Interviewer: What is the target, and where does the binder sit on it?

Designer: It is a phage tail protein from Gammaproteobacteria. The binder, a nanobody, sits against a methionine-rich helical stretch and the nearby C-terminal end. All structures and binding effects here are inferred by computation, not observed.

Interviewer: The target sequence is: MAKVTELKKPIKRGEKEITSINFQEPNSGSLRGLELMAIMRMDVTQVRKLVPRISDITEAEFDTLCPADLASVCADVVGFFME

The starting nanobody is: QVQLQESGGGLVQPGGSLRLSCAASGSNIKGFAMGWYRQAPGKQRELVAAIFSPRAIQYADSVKGRFTISRDNAKNTVYLQMNSLKPEDTAVYYCTAFDLKTFEEYWGQGTQVTVSS

A model of the two together, with the target as the first chain:
Amino acid sequence: MAKVTELKKPIKRGEKEITSINFQEPNSGSLRGLELMAIMRMDVTQVRKLVPRISDITEAEFDTLCPADLASVCADVVGFFME
Amino acid sequence: QVQLQESGGGLVQPGGSLRLSCAASGSNIKGFAMGWYRQAPGKQRELVAAIFSPRAIQYADSVKGRFTISRDNAKNTVYLQMNSLKPEDTAVYYCTAFDLKTFEEYWGQGTQVTVSS
Repeated sequence: MAKVTELKKPIKRGEKEITSINFQEPNSGSLRGLELMAIMRMDVTQVRKLVPRISDITEAEFDTLCPADLASVCADVVGFFME
Repeated sequence: QVQLQESGGGLVQPGGSLRLSCAASGSNIKGFAMGWYRQAPGKQRELVAAIFSPRAIQYADSVKGRFTISRDNAKNTVYLQMNSLKPEDTAVYYCTAFDLKTFEEYWGQGTQVTVSS
């Protein structure tokens, strides 16, 4: 199930601004090299690696998230595993 | 306070099977993320398997197809069925739990698994 996270601070991509992140539902391949336990704990290092696999946001763009947006992204990513 | 107790480790020949159990006390594990990690001498601890729900299960590539993680919420217990064991599976196996409501992490003391001819 897809999820859209609205950003309080847009990501700048050249002349464009990205105001939301569209996440695709992760699968087992999305977690390759990552740990489900760490994702469920909202480990930012691992969430940072996961986000580019399930969205069009790069790691560099992830690194520009404000604290509130980071928290929203982590919560929304964890939400995919809560069924 | 949650306590985790592993059991079922031991010595087994290559190709054999073992079933590890992790019994939890002090809280119901329903709603916890549960996992098994292992650590061999001289190596970093690694994830073996994790489960949150029937739709949220992960296995390390090295054990996929041979190991099965499961949970029985009624018995407050998590299992690791280990089939087709290899010498490379020799390690101390640790049960871990993460409570998503309190954000607290728990670990068992570990159980030794030795695969040797």

Numbering runs sequentially along each chain, with no antibody scheme. Every swap is in the binder, and each variant is compared with the parent sequence, the best design so far. Is p.Thr96Phe bad news for binding?

Designer: Yes, very bad news in the prediction. Thr96, in CDR3, only grazes the target's Met37, and with phenylalanine no reliable complex emerges. There may be no room for a ring there.

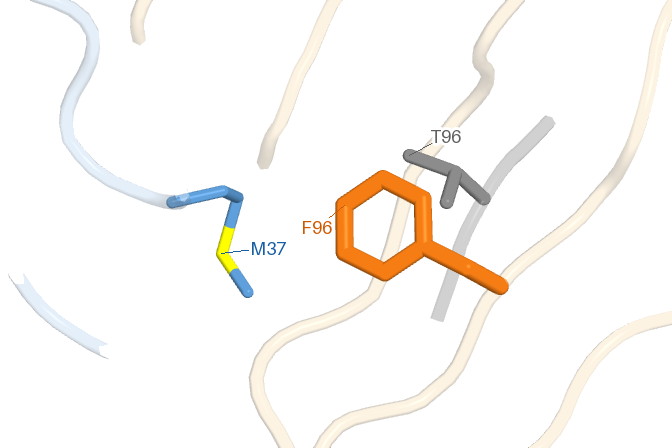
The p.Thr96Phe swap near target Met37, with the old side chain gray, the new one orange and target residues blue. These views use one predicted model apiece and draw its polar contacts as dashes; the discussion ignores those that don't recur across predictions.

Interviewer: Compare the parent sequence with a variant carrying p.Ala33Gly, p.Arg55Ala and p.Glu105Asp. Which should bind more tightly?

Designer: The parent is predicted to, by far. In CDR1, Ala33 rests against target Met37 and Met40, whereas glycine just brushes Met37. In CDR2, position 55 loses its salt bridge to target Glu25, while Asp105 in CDR3 keeps the one to target Arg41. Either loss could contribute.

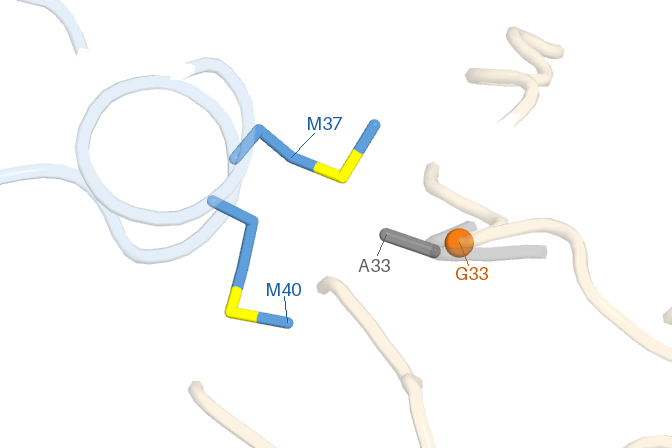
The p.Ala33Gly swap beside target Met37 and Met40.

Interviewer: Do p.Ile51Glu, p.Gln58Glu and p.Phe98Tyr together make a better binder?

Designer: No, a far poorer one is predicted, with no dependable docking. In the parent, Ile51 skims target Leu36, Gln58 hydrogen-bonds to the backbone of target Leu34 and Leu36, and Phe98 lies against target Met40 and Arg41. Glutamate lacks glutamine's side-chain hydrogen-bond donor and would bring negative charge near target Glu35, but no swap can be singled out.

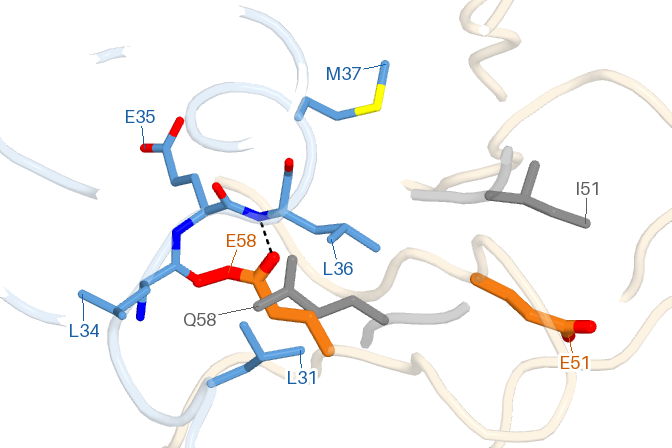
The p.Gln58Glu and p.Ile51Glu swaps near target Leu34, Glu35 and Leu36.

Interviewer: Does p.Arg55Leu hurt binding?

Designer: Yes, it is predicted to. Arg55 pairs with target Glu25, and uncharged leucine finds no lasting partner. The lost salt bridge is the likely cost.

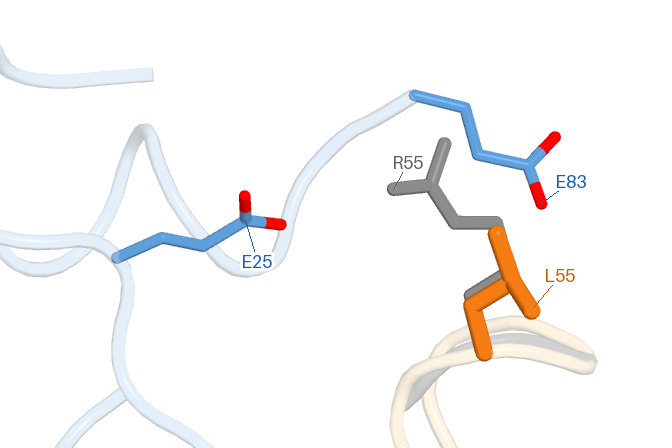
The p.Arg55Leu swap with target Glu25 and Glu83.

Interviewer: Which holds the target more tightly, the p.Ala33Asn variant or the parent?

Designer: The parent, by a wide predicted margin. Alanine's methyl group nestles against target Met37 and Met40, while the asparagine variant has no convincing placement. A larger, polar side chain probably fits poorly against those greasy methionines.

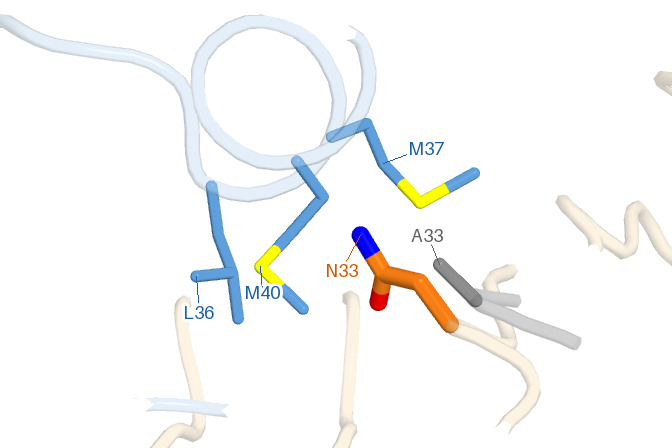
The p.Ala33Asn swap near target Leu36, Met37 and Met40.

Interviewer: Is the p.Phe103Arg version a better binder?

Designer: Yes, it is predicted to be, and it becomes the parent sequence. Phe103, in CDR3, leans on target Met42. Arginine keeps that contact and adds a hydrogen bond to the backbone of target Arg41. Its long hydrocarbon stem and polar tip seem to let it do both jobs.

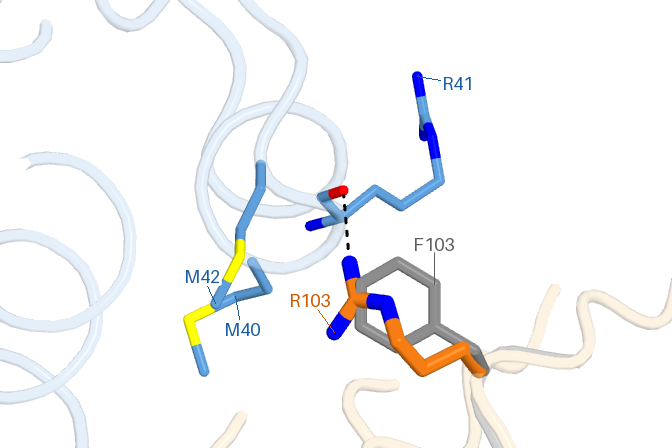
The p.Phe103Arg swap beside target Met40, Arg41 and Met42.

Interviewer: Is p.Gln58Asn bad news?

Designer: Yes, the predicted loss is large. Asparagine still hydrogen-bonds to the backbone of target Leu34 and Leu36, but no longer lies against target Glu35. Over in CDR3, Arg103 leaves target Met42 and Glu105 loses its salt bridge to target Arg41. The shorter side chain may keep its bonds only by pulling the binder out of position.

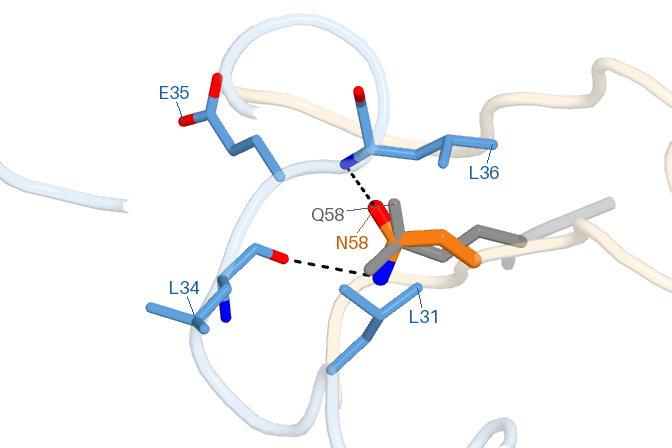
The p.Gln58Asn swap beside target Leu34, Glu35 and Leu36.

Interviewer: Between p.Gly35Ala and the parent, which binds more tightly?

Designer: The parent is expected to. Gly35, in CDR1, hardly meets target Met37, and alanine presses against it. That extra contact doesn't explain the decline, though the methyl group might crowd the methionine.

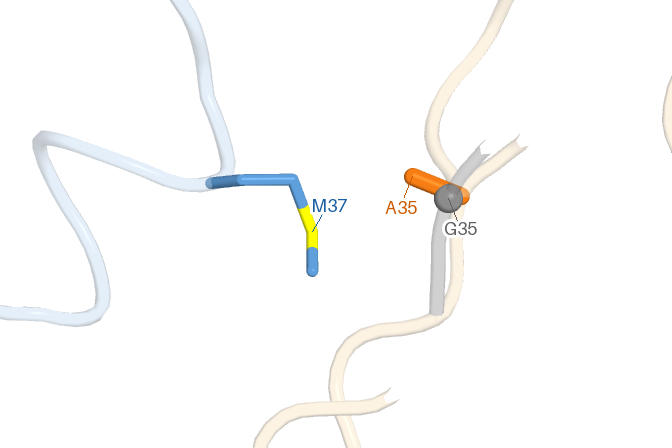
The p.Gly35Ala swap next to target Met37.

Interviewer: Does combining p.Met34Gly, p.Gly35Asp and p.Phe98Met improve on the parent?

Designer: No, predicted binding is far poorer, and no trustworthy complex forms. The parent's Met34 and Gly35 sit at the edge of target Met37, and Phe98 covers target Met40 and Arg41. A charge beside Met37, a missing ring or a loosened CDR1 could each be responsible.

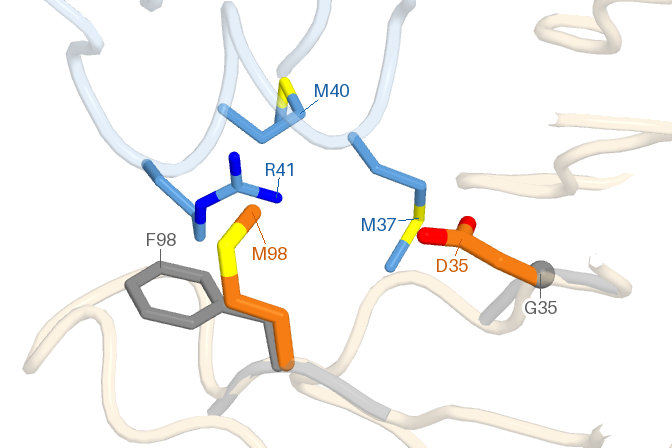
The p.Phe98Met and p.Gly35Asp swaps, laid onto the earlier design's pose, with target Met37, Met40 and Arg41.

Interviewer: Is p.Phe52Thr bad for binding?

Designer: No, it is good news in the prediction, and it is carried forward. Phe52, in CDR2, contacts target Met40, Phe81 and Met82. Threonine keeps Met40, picks up target Leu36 and hydrogen-bonds to the Phe81 backbone, while the binder's Ser53 now meets target Glu83. A small side chain with both a methyl and a hydroxyl may let the loop settle closer.

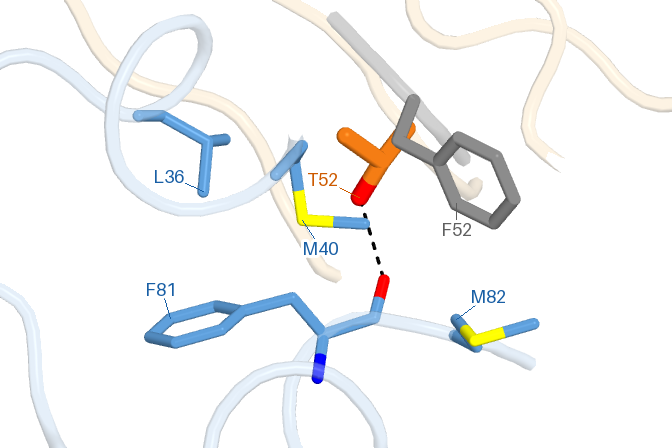
The p.Phe52Thr swap among target Leu36, Met40, Phe81 and Met82.

Interviewer: Which binds more tightly, p.Met34Val or the parent?

Designer: Neither; their predicted binding looks equivalent, so the parent stays. Methionine and valine at this CDR1 position both make only glancing contact with target Met37.

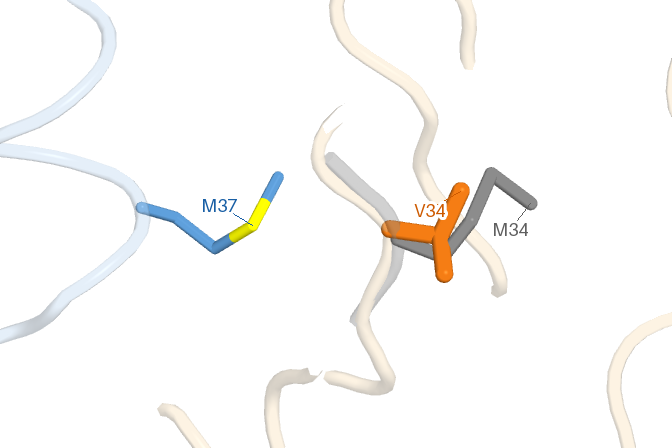
The p.Met34Val swap near target Met37.

Interviewer: Is a variant with p.Ala50Gln, p.Leu100Pro and p.Arg103Pro the better binder?

Designer: No, it is predicted to be much poorer, with no credible docked structure. In the parent, Ala50 tucks against target Leu36 and Met37, Leu100 meets target Met40 and Met82, and Arg103 bonds to the backbone of target Met40 and Arg41. Glutamine may be too bulky, and the prolines may distort CDR3, but their effects can't be separated.

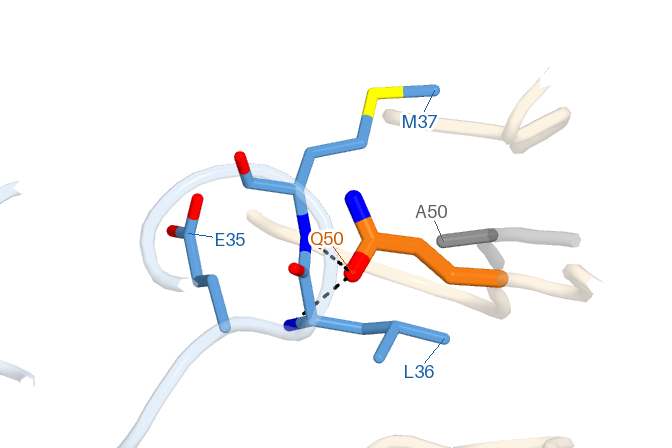
The p.Ala50Gln swap near target Glu35, Leu36 and Met37.

Interviewer: Are p.Thr52Leu, p.Ser53Asn and p.Arg103Met together bad news?

Designer: Yes, predicted binding weakens. Leu52 touches target Met40 and Phe81 but lacks threonine's hydrogen bond to the Phe81 backbone, which Asn53 now bonds to instead. The binder's Ala56 slips off Phe81, and Met103 only skims target Arg41 and Met42, without arginine's backbone bonding. The lost polar groups at 52 and 103 are plausible causes, though neither is isolated.

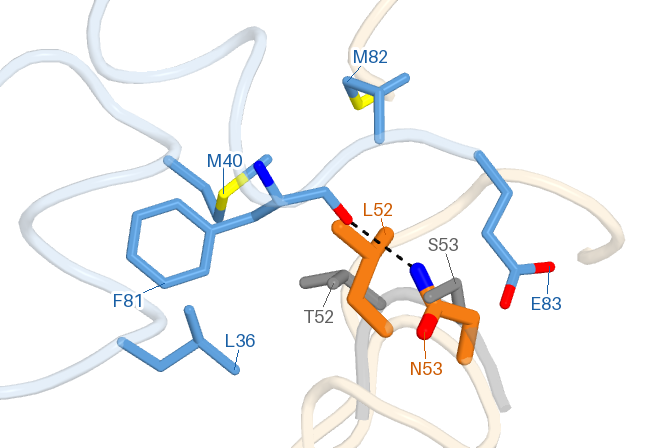
The p.Thr52Leu and p.Ser53Asn swaps with target Met40, Phe81 and Glu83.

Interviewer: Compare p.Met34Glu with the parent. Which is tighter?

Designer: Neither, by prediction, and the parent is kept. Glutamate grazes target Met37 just as methionine does. Since even a charge is tolerated, this side chain probably points away from the interface.

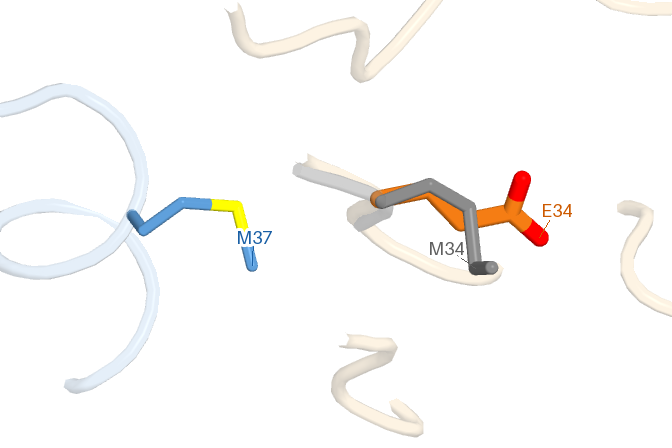
The p.Met34Glu swap near target Met37.

Interviewer: Does p.Thr52Tyr give a better binder?

Designer: No, a poorer one is expected. Tyrosine contacts target Met40, Phe81 and Met82, as phenylalanine does, but gives up target Leu36 and the hydrogen bond to the Phe81 backbone. The binder's Ser53 also loses target Glu83. A hydroxyl at the far end of a ring apparently can't stand in for threonine's.

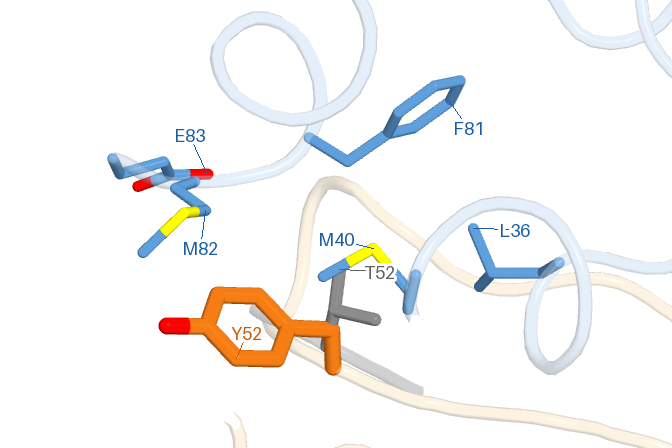
The p.Thr52Tyr swap among target Leu36, Met40, Phe81 and Met82.

Interviewer: Do p.Met34Val, p.Pro54Asn and p.Ala56Phe together harm binding?

Designer: No, they are predicted to help, and this variant becomes the parent. In CDR2, Pro54 has no stable partner, whereas asparagine hydrogen-bonds to the backbone of target Phe80 and lies along target Phe81, Met82 and Glu83. Ala56 reaches only Phe81, but phenylalanine also meets target Asn27, Leu31 and Leu36, a largely hydrophobic patch suited to a ring. The binder's Thr52 now rests on Phe81 too, and Ser53 trades packing against Glu83 for a bond to its backbone. Val34 makes no clear difference alone, so the gain probably comes from 54, 56 or both.

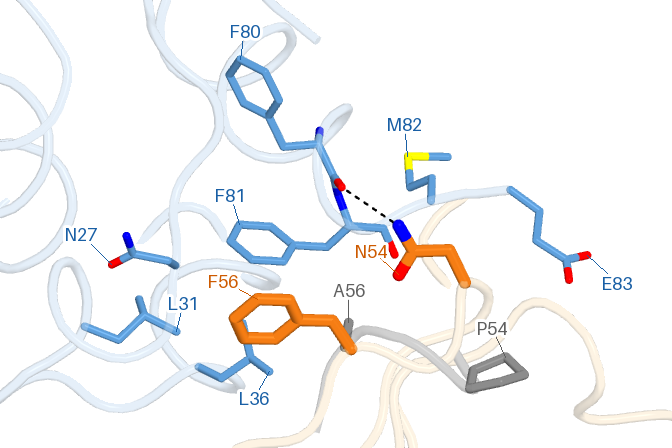
The p.Ala56Phe and p.Pro54Asn swaps with target Leu31, Leu36, Phe80, Phe81 and Glu83.

Interviewer: Which binds more tightly, the p.Ser53His variant or this parent?

Designer: The parent, and the predicted gap is large. Histidine touches target Met82 but drops serine's hydrogen bond to the backbone of target Glu83. The binder's Thr52 and Asn54 stop packing against target Phe81, and Asn54 loses its bond to target Phe80. New links, from binder Asp61 to target Arg32 and binder Arg103 to the target Met40 backbone, don't compensate. The ring probably pushes CDR2 away from the target's tail.

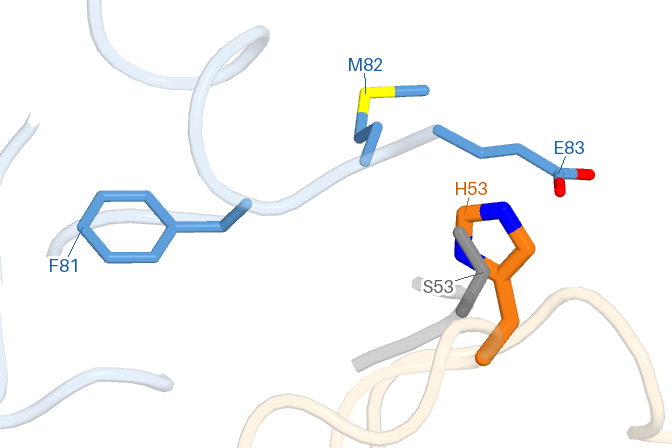
The p.Ser53His swap beside target Phe81, Met82 and Glu83.

Interviewer: Is the version with p.Gly35Arg, p.Phe98Met and p.Arg103Gly a better binder?

Designer: No, it is predicted to be far poorer, and its placement is uncertain. It puts a bulky charge where Gly35 borders target Met37, removes the ring from target Met40 and Arg41, and deletes the side chain that meets target Arg41 and Met42. Any of these could matter.

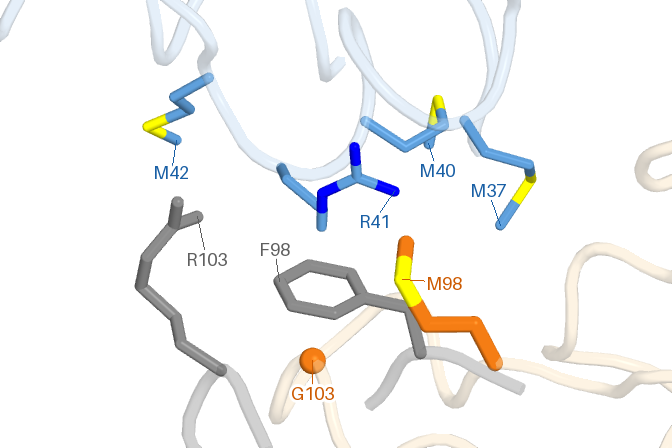
The p.Phe98Met and p.Arg103Gly swaps with target Met40, Arg41 and Met42.

Interviewer: Is p.Val34Leu bad news?

Designer: No, neither good nor bad in the prediction, so valine stays. Leucine is just as marginal a neighbour of target Met37.

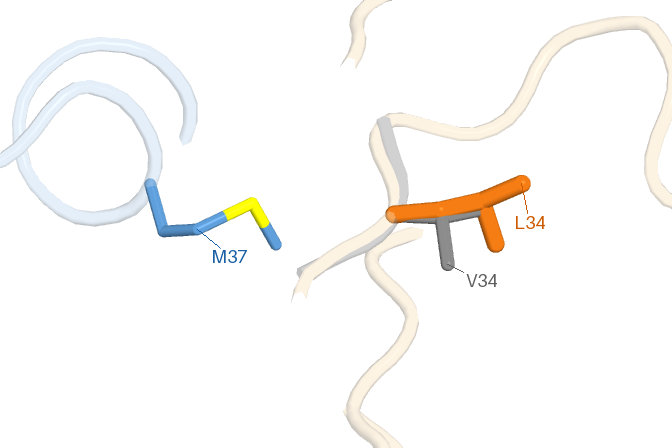
The p.Val34Leu swap near target Met37.

Interviewer: Which design is best overall?

Designer: The one carrying p.Met34Val, p.Phe52Thr, p.Pro54Asn, p.Ala56Phe and p.Phe103Arg. It is predicted to bind far better than the start, with a confidently modelled interface.

Its sequence is: QVQLQESGGGLVQPGGSLRLSCAASGSNIKGFAVGWYRQAPGKQRELVAAITSNRFIQYADSVKGRFTISRDNAKNTVYLQMNSLKPEDTAVYYCTAFDLKTREEYWGQGTQVTVSS

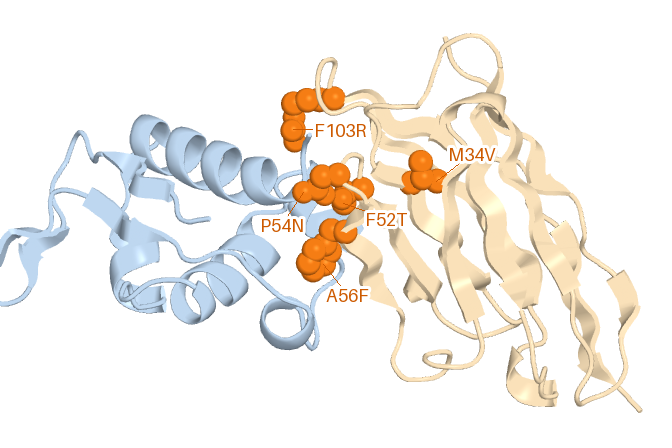
The whole final complex, with the target pale blue, the binder pale orange and side chains that differ from the start as orange spheres.

Interviewer: So what does this target want from a binder?

Designer: The predictions favor small binder residues around target Met37: alanine at 33 and 50, glycine at 35 and threonine at 96. Framework Tyr37 and Leu47 meet target Glu35, while Phe98 and Leu100 cover target Met40, though these are never varied alone.

Around that centre, they favor polar side chains that reach the target's backbone: Thr52, Ser53 and Asn54 along its tail, Gln58 at its Leu34 and Leu36, and Arg103 at its Arg41. The binder's Phe56 supplies a ring against target Leu31, Leu36 and Phe81, and Glu105 pairs with target Arg41. Arg55 is preferred over leucine in the starting design, although its salt bridge is not among the final contacts. Position 34 accepts varied side chains.

The predictions argue against adding bulk at 33, 35 or 96, putting rings at 52 or 53, and shortening Gln58.